# Computed mutations at an acidic helix-and-loop site on a DUF3859 domain protein

## The site and the starting interface

The target was a DUF3859 domain-containing protein from Pseudomonadota, and the sequence shown may be one domain of it. The site poses a mixed chemical problem. Acidic target residues (Glu5, Asp6, Asp7, Asp119 and Asp121) lie close to nonpolar and aromatic ones (Ile9, Tyr10, Ile120 and Ala124), so a binder has to meet negative charge and greasy surface within the same small area.

Target sequence: MFLPEDDQIYLAQKSLRYTLREEAAGQDIRRGIEFPEFEVPANLARKVNGQPVPGGQVRLLVLIPPGYAKVRLDSWYVSPGLFHLDGREVDRANGQQVLFGENWQFWSRHLTDGEWRADIDGLATYLQYIHSGLRAA

The binder was an 87-residue minibinder. Its helix 4 supplied most of the contacts, and helix 1 added a few around the target loop that holds Asp119 and Ile120.

Starting binder sequence: QPLFSAEAADTALQLYKSGDAEEYARQRRRFGPGLVPGPALGLSVEERRAALKVYLREYLKRLDSVPELNEDQKFYVRRRIQRALAQ

Folding the sequences together gives this model.
């Protein structure tokens, strides 16, 4: 499929459940990988009935651009949204995007040029970057 | 330029995949003969890839000890080197 073989092997070895998503985006195809059981870090909360509730799981979505892994991965998306433990919005994660027919909280995060090396990095290393970014929020 | 670094592995794999003679010569000047053995110019694509395989084989022996790579990066590097060596 559109996910490189190395990533498929990695995900199978780690027993990570995932779903591949595709949709038309104008004349192009938007592609993503969704992790439906992503663990929420202890510093963040979901909102249940308007109240921040620490922990639990969210759906995590990473878009896979054309030319990955030469083209780096960028940003990520979660549903339901995540907030600080006191309920405040997280900086650069206060927006929403409709992707694959659903609404997602958009986490705007960008790697610098030296942080992505096409033959060294990939989805596995990006998931660790996401973990670090969530914990540093 | 360090001979067994994350950048060196990335460079060697890119040179192997592209077969680019100009880039091979440029990186030979940058990293020296340890990464790109032999002359910097005048090699065929097959000769350059053979030389790069020598380096990649040495890198694979040292991969577990490369301090700049985390376990996920080592996963990718190992698979990509092994794929190049199998060709």
């Amino acid at each position: 499929m559109f996910l490189p073989e190395d990533d498929q092997i990695y995900l199978a070895q780690k027993s990570l459940r995932y779903t591949l998503r595709e949709e038309a985006a104008g004349q192009d195809i938007r592609r993503g990988i969704e992790f439906p059981e992503f663990e929420v870090p202890a510093n963040l909360a979901r909102k249940v009935n308007g109240q921040p509730v620490p922990g639990g799981q969210v759906r995590l979505l990473v878009l896979i651009p054309p030319g990955y892994a030469k083209v780096r991965l960028d940003s990520w998306y979660v549903s339901p949204g995540l907030f600080h433990l006191d309920g405040r919005e997280v900086d650069r994660a206060n927006g929403q995007q409709v992707l694959f027919g659903e609404n997602w909280q958009f986490w705007s995060r960008h790697l610098t040029d030296g942080e992505w090396r096409a033959d060294i990095d990939g989805l596995a290393t990006y998931l660790q970057y996401i973990h670090s970014g969530l914990r540093a929020a | 330029q360090p001979l067994f670094s994350a950048e060196a592995a990335d460079t060697a794999l890119q040179l192997y995949k592209s077969g680019d003679a100009e880039e091979y010569a440029r990186q030979r000047r940058r990293f020296g003969p340890g990464l790109v053995p032999g002359p910097a110019l005048g090699l065929s694509v097959e000769e350059r890839r053979a030389a790069l395989k020598v380096y990649l084989r040495e890198y694979l022996k040292r991969l577990d000890s490369v301090p700049e790579l985390n376990e996920d990066q080592k996963f990718y590097v190992r698979r990509r080197i092994q794929r190049a060596l199998a060709q």

All structures and outcomes described here were computed, not measured in the laboratory. Each trial was compared with the best design so far.

## The start of helix 4 and the body of helix 3

Trial 1 made the mutation D72L. Asp72, at the start of binder helix 4, hydrogen-bonded to target Tyr10 and packed against target Ala124 and Thr125. Predicted affinity was higher with leucine, and the mutation was carried forward. Leu72 packed against Tyr10, Ala124, Thr125 and Gln128 of the target, while binder Asn70 gained a hydrogen bond to Gln128. A nonpolar side chain probably suits this largely uncharged patch better than an acidic one.

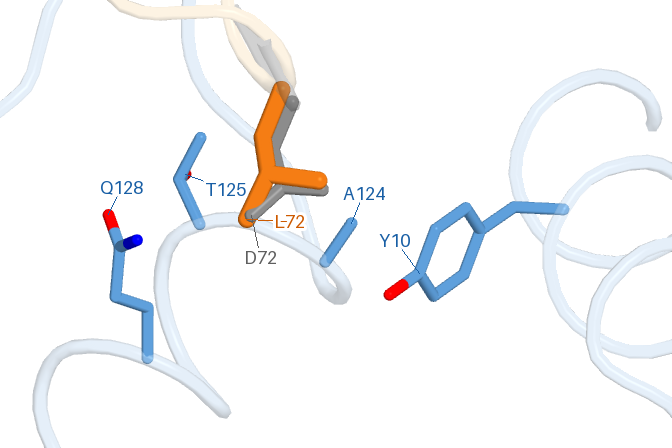
Close-up of D72L, with the old side chain in gray, the new one in orange and target residues Tyr10, Ala124, Thr125 and Gln128 in blue. The close-ups each come from a single predicted structure, whose polar contacts are dashed; only those that persist from model to model count as bonds in the text.

Trial 2 tested V45P in helix 3 of the binder, where Val45 had no steady contact with the target. Predicted affinity was much lower, so the best design so far was kept. Pro45 made no steady target contact either, so the interface does not explain the result. Proline fits poorly inside helices, and a disturbed binder fold is a likely cause.

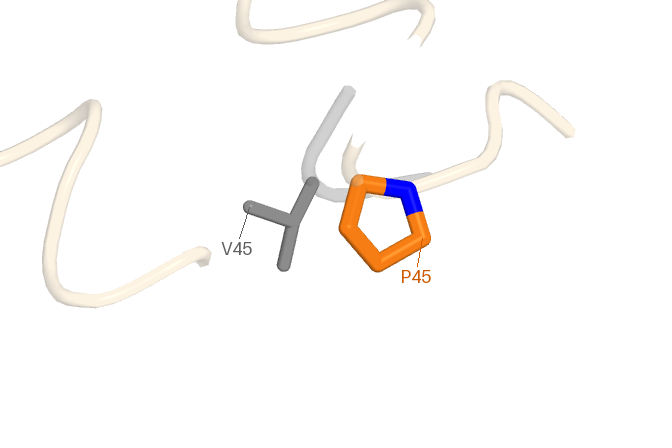
Close-up of V45P, with the old binder laid onto the new pose and no target residue close enough to be drawn.

## Helix 1 and the Tyr76 contact

Trial 3 placed a charge on helix 1 with A6E. Ala6 only grazed target Arg117 and Ile120. The mutation was not kept, because predicted affinity was much lower. The model gave no trustworthy placement for the variant, so no new contacts can be described. A larger, charged side chain may have been hard to fit where a small nonpolar one had sat.

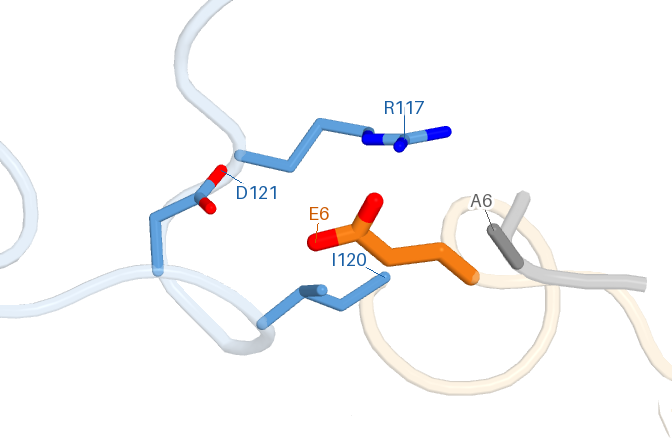
Close-up of A6E, laid onto the earlier design's pose, with target residues Arg117, Ile120 and Asp121.

Trial 4 combined K17M/Y76N. Lys17, on helix 1, formed a salt bridge with target Asp119. Tyr76, on helix 4, packed against target Asp6, Ile120, Asp121, Gly122, Ala124 and Thr125; its side chain also hydrogen-bonded to Asp7 and to the backbone of Leu123 and Ala124. For the pair, predicted affinity was much lower, and the earlier design stayed in place. The binding pose was no longer predicted with confidence. One mutation removed a positive charge and the other an aromatic ring, but this trial could not separate their effects.

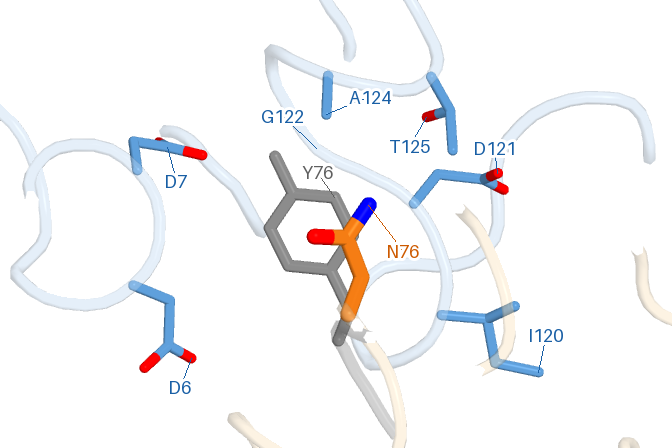
Close-up of Y76N from the K17M/Y76N pair, laid onto the earlier design's pose, with target residues Asp6, Asp7, Ile120, Asp121, Gly122, Ala124 and Thr125.

Trial 5 returned to helix 1 with Q14Y. Gln14 sat at the edge of the interface, in slight contact with target Ala118 and Asp119. Much lower predicted affinity followed, and Gln14 was retained. With tyrosine, the predicted complex was too uncertain to read contacts from. The bulk of the aromatic ring may have been difficult to accommodate, though the contacts cannot confirm it.

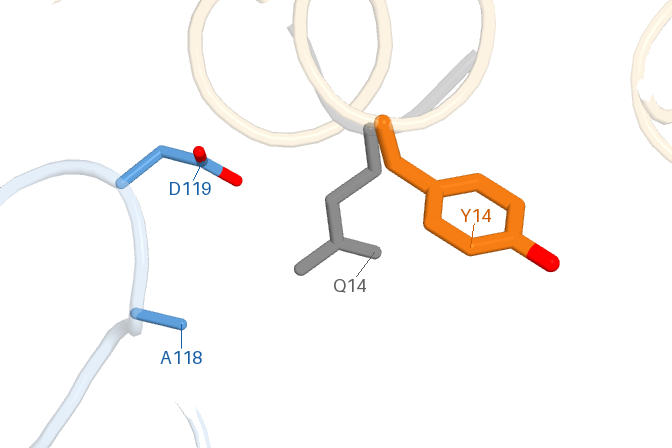
Close-up of Q14Y, laid onto the earlier design's pose, with target residues Ala118 and Asp119.

Trial 6 changed the central helix 4 tyrosine with Y76R. The old residue had the same broad packing and hydrogen bonds described in trial 4. Predicted affinity was again much lower, and Tyr76 remained. No reliable position was found for the arginine variant. Although arginine is long and positively charged, it has no aromatic ring, and that loss is a plausible reason.

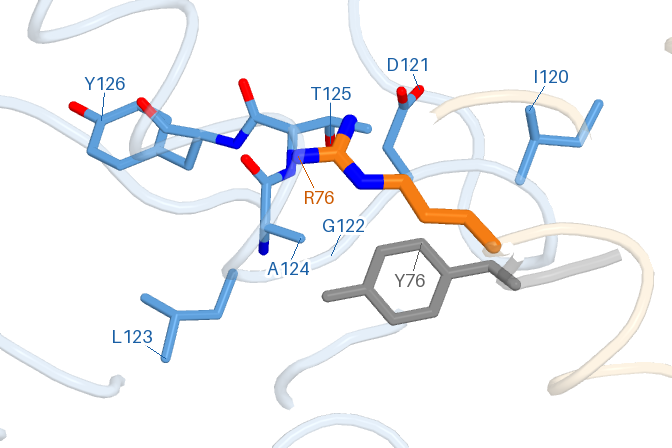
Close-up of Y76R, laid onto the earlier design's pose, with target residues Ile120, Asp121, Gly122, Leu123, Ala124, Thr125 and Tyr126.

Trial 7 made a much smaller change at helix 1, A6S. As before, Ala6 lightly touched target Arg117 and Ile120. Even so, predicted affinity was much lower, and alanine was kept. The pose of the serine variant could not be trusted. Serine is only slightly larger than alanine but is polar, so this position may be sensitive to polarity; the sparse contacts do not account for so large an effect.

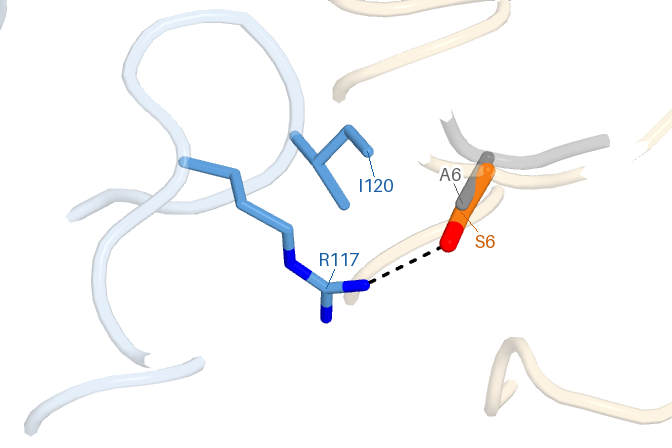
Close-up of A6S, with target residues Arg117 and Ile120.

## The nonpolar and aromatic face of helix 4

Trial 8 tested L72Y. Leu72 packed against target Tyr10, Ala124, Thr125 and Gln128. With tyrosine, predicted affinity was lower, so leucine stayed. Tyr72 kept all four contacts, but changes appeared on helix 1: binder Asp10 lost its hydrogen bond to the backbone of Asp119 and its packing on Ile120, and binder Leu13 lost its packing on Asp119. The larger aromatic side chain may have been accommodated at the expense of these other contacts.

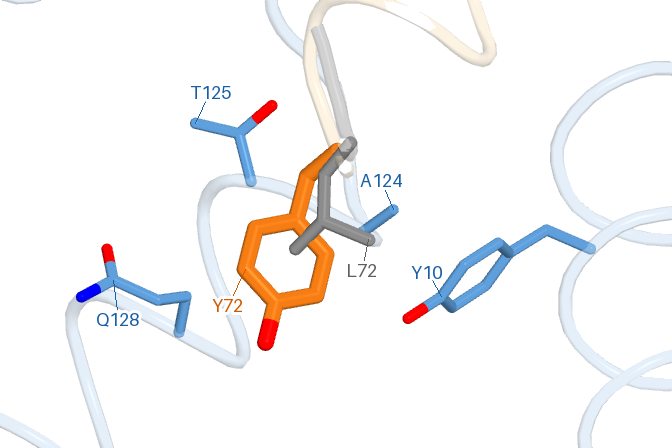
Close-up of L72Y, with target residues Tyr10, Ala124, Thr125 and Gln128.

Trial 9 made F75Q, also on helix 4. Phe75 packed against target Ile9 and Tyr10. The result was much lower predicted affinity, and phenylalanine was retained. The glutamine variant had no dependable modelled pose. Replacing an aromatic, nonpolar side chain with a polar one probably weakened the match to these two target residues.

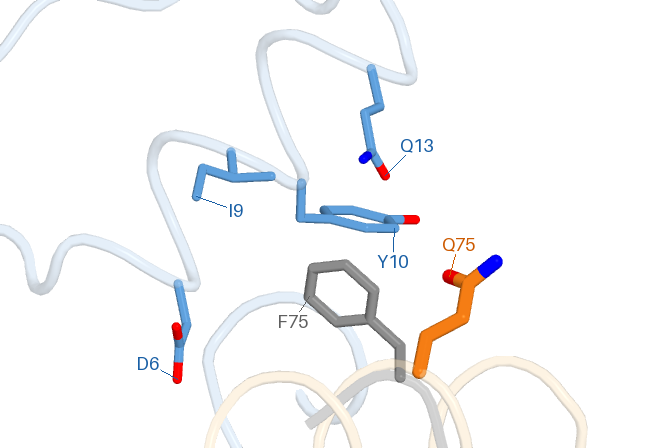
Close-up of F75Q, laid onto the earlier design's pose, with target residues Asp6, Ile9, Tyr10 and Gln13.

Trial 10 examined Y76N alone, without the Lys17 change that had accompanied it in trial 4. Tyr76 still had its wide packing contacts and its hydrogen bonds to Asp7 and the Leu123 and Ala124 backbone. Predicted affinity was much lower, and the mutation was set aside. Once more the complex was not confidently placed. Y76N was therefore enough by itself to cause a large predicted loss, whereas the share due to K17M in the earlier pair remained unknown. Asparagine is smaller than tyrosine and lacks its ring, which probably left much of the contact unfilled.

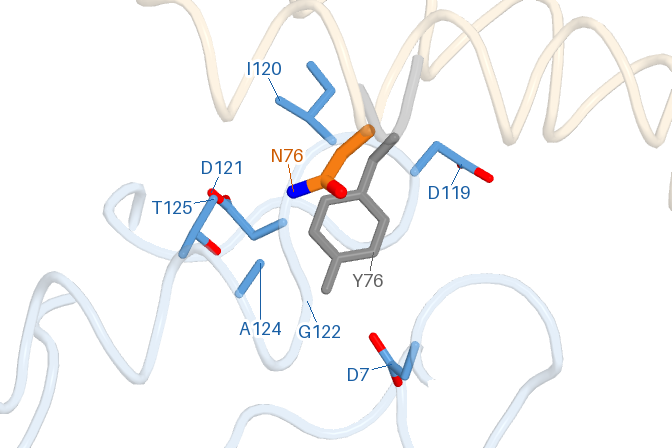
Close-up of Y76N alone, laid onto the earlier design's pose, with target residues Asp7, Asp119, Ile120, Asp121, Gly122, Ala124 and Thr125.

Trial 11 introduced V77F. Val77, next to Tyr76 on helix 4, packed against target Ile120. Predicted affinity was higher, and Phe77 became part of the best design so far. The new side chain packed against both Asp119 and Ile120. Binder Asp10 and Arg80 each lost a hydrogen bond to the backbone of Asp119, so the gain came despite fewer polar contacts there. The greater nonpolar surface of phenylalanine is a likely reason.

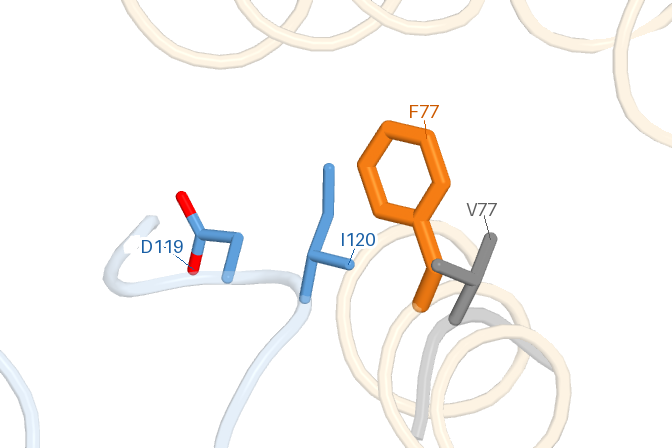
Close-up of V77F, with target residues Asp119 and Ile120.

## The N-terminal loop, the acidic contacts and the outer surface

Trial 12 changed the binder's N-terminal loop with L3P. Leu3 had no steady contact with the target. Predicted affinity was about the same, and the mutation was not carried forward. Pro3 also stayed clear of the target, in keeping with the small effect.

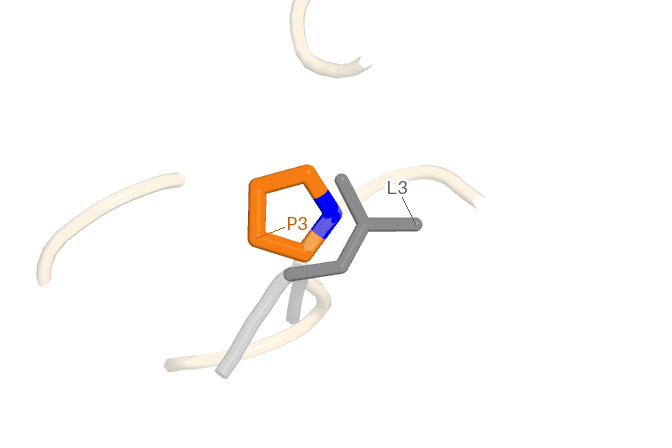
Close-up of L3P, with no target residue close enough to be drawn.

Trial 13 tested D10T on helix 1. Asp10 packed against target Ile120 but also placed its negative charge near target Asp119. The change left predicted affinity nearly unaltered, and Asp10 was kept. Thr10 still packed against Ile120, and binder Arg80 regained a hydrogen bond to the backbone of Asp119. Removing the like charge might have been expected to help, but any benefit was too small to show.

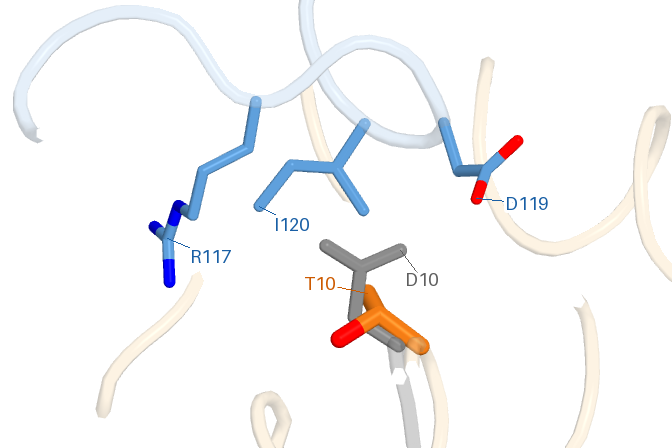
Close-up of D10T, with target residues Arg117, Asp119 and Ile120.

Trial 14 combined K17Y/R83S. Lys17 formed a salt bridge with target Asp119, and Arg83, on helix 4, formed one with target Asp6. Predicted affinity was much lower, and both original residues stayed. The variant lacked a pose clear enough to interpret. Both mutations removed a positive charge facing an acidic residue, a probable cause, but their separate contributions cannot be assigned.

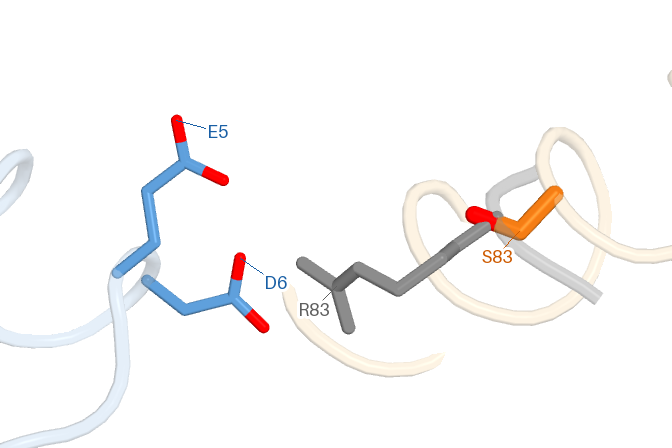
Close-up of R83S from the K17Y/R83S pair, laid onto the earlier design's pose, with target residues Glu5 and Asp6.

Trial 15 made A51Q on helix 3, where Ala51 had no steady target contact. There was little change in predicted affinity, and alanine was retained. Gln51 did not reach the target either, which fits the weak effect.

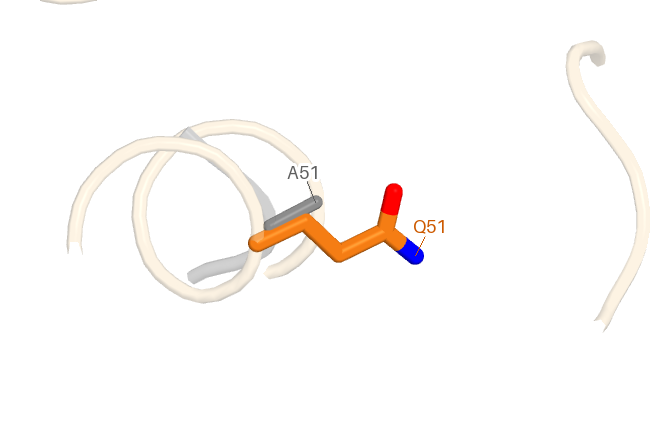
Close-up of A51Q, with no target residue close enough to be drawn.

Trial 16 paired L69F/R83L. Leu69, in the loop before helix 4, made marginal contact with target Arg117 and Ile120, while Arg83 again formed its salt bridge with Asp6. Predicted affinity was much lower, so neither mutation was kept. The modelled position of the variant was unreliable. Loss of the Arg83 charge may have contributed, but the larger ring at position 69 cannot be excluded.

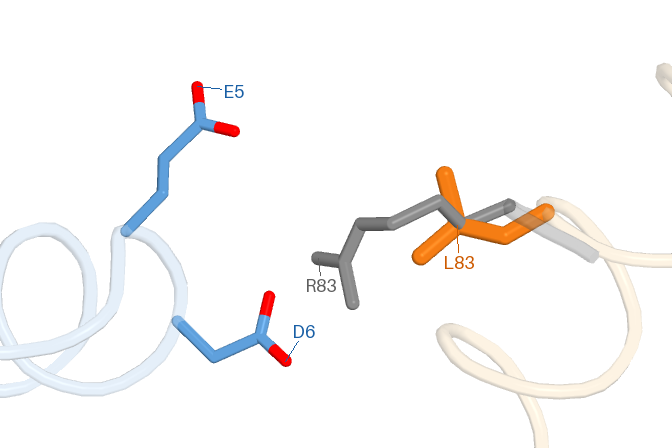
Close-up of R83L from the L69F/R83L pair, laid onto the earlier design's pose, with target residues Glu5 and Asp6.

## A binder loop and position 72

Trial 17 combined L41E/L72I. Leu41 lay in a loop without steady target contact, whereas Leu72 packed against target Tyr10, Ala124, Thr125 and Gln128. Predicted affinity was higher, and both mutations were adopted. Glu41 remained away from the target, Ile72 kept the same four contacts, and binder Arg80 regained its hydrogen bond to the Asp119 backbone. Neither mutation can be given the credit alone, and the contacts do not clearly explain the gain.

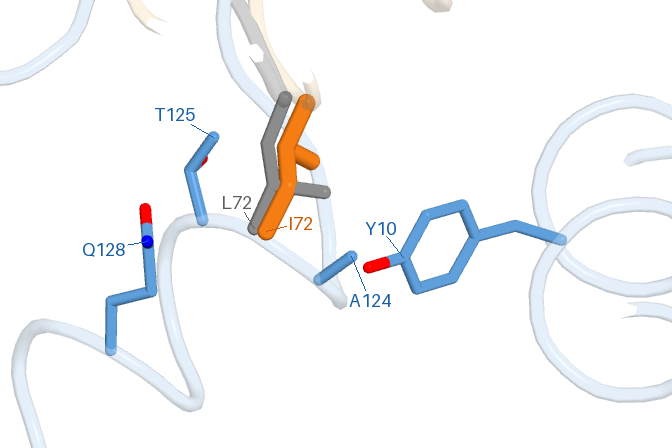
Close-up of L72I from the L41E/L72I pair, with target residues Tyr10, Ala124, Thr125 and Gln128.

## What this target wants from a binder

The best design overall was the one from trial 17, which carried L41E, D72I and V77F relative to the start. Its predicted affinity was much higher than that of the starting design.

Final binder sequence: QPLFSAEAADTALQLYKSGDAEEYARQRRRFGPGLVPGPAEGLSVEERRAALKVYLREYLKRLDSVPELNEIQKFYFRRRIQRALAQ

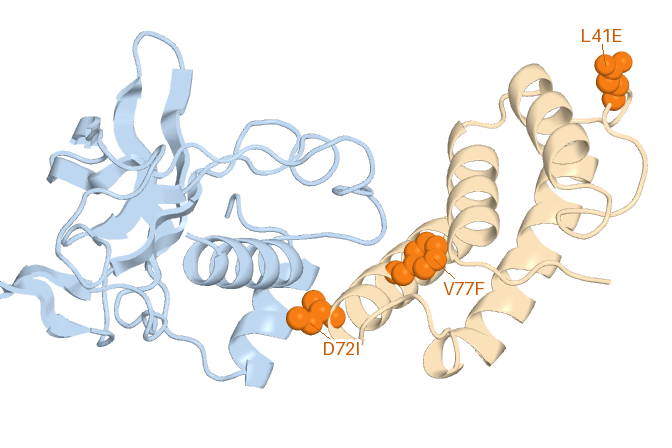
The whole final complex, with the target in pale blue, the binder in pale orange and the side chains that differ from the start as orange spheres.

The predictions favor a helix 4 that joins nonpolar, aromatic and positively charged side chains. Position 72 favors a nonpolar, non-aromatic residue against Tyr10, Ala124, Thr125 and Gln128: leucine was predicted to be better than aspartate or tyrosine, and isoleucine did well, though only alongside L41E. Position 75 favors phenylalanine over glutamine beside Ile9 and Tyr10. Position 76 favors tyrosine, since neither asparagine nor arginine could replace it. At position 77, phenylalanine was predicted to improve on valine near Asp119 and Ile120.

Positive charge is the natural partner for the acidic residues. In the final model, Arg79, Arg80 and Arg83 formed salt bridges with Asp6, Arg79 also with Glu5, and Lys17 with Asp119. Keeping Lys17 and Arg83 is the cautious choice, but both were changed only in combination with other mutations, so their individual importance is unproven.

On helix 1, the predictions favor alanine at position 6 over serine or glutamate, and glutamine at position 14 over tyrosine. Position 10 tolerated either aspartate or threonine. Away from the interface, positions 3 and 51 tolerated the changes tried, but proline at position 45 in helix 3 is best avoided: a residue that never touches the target can still matter, probably by supporting the binder's fold.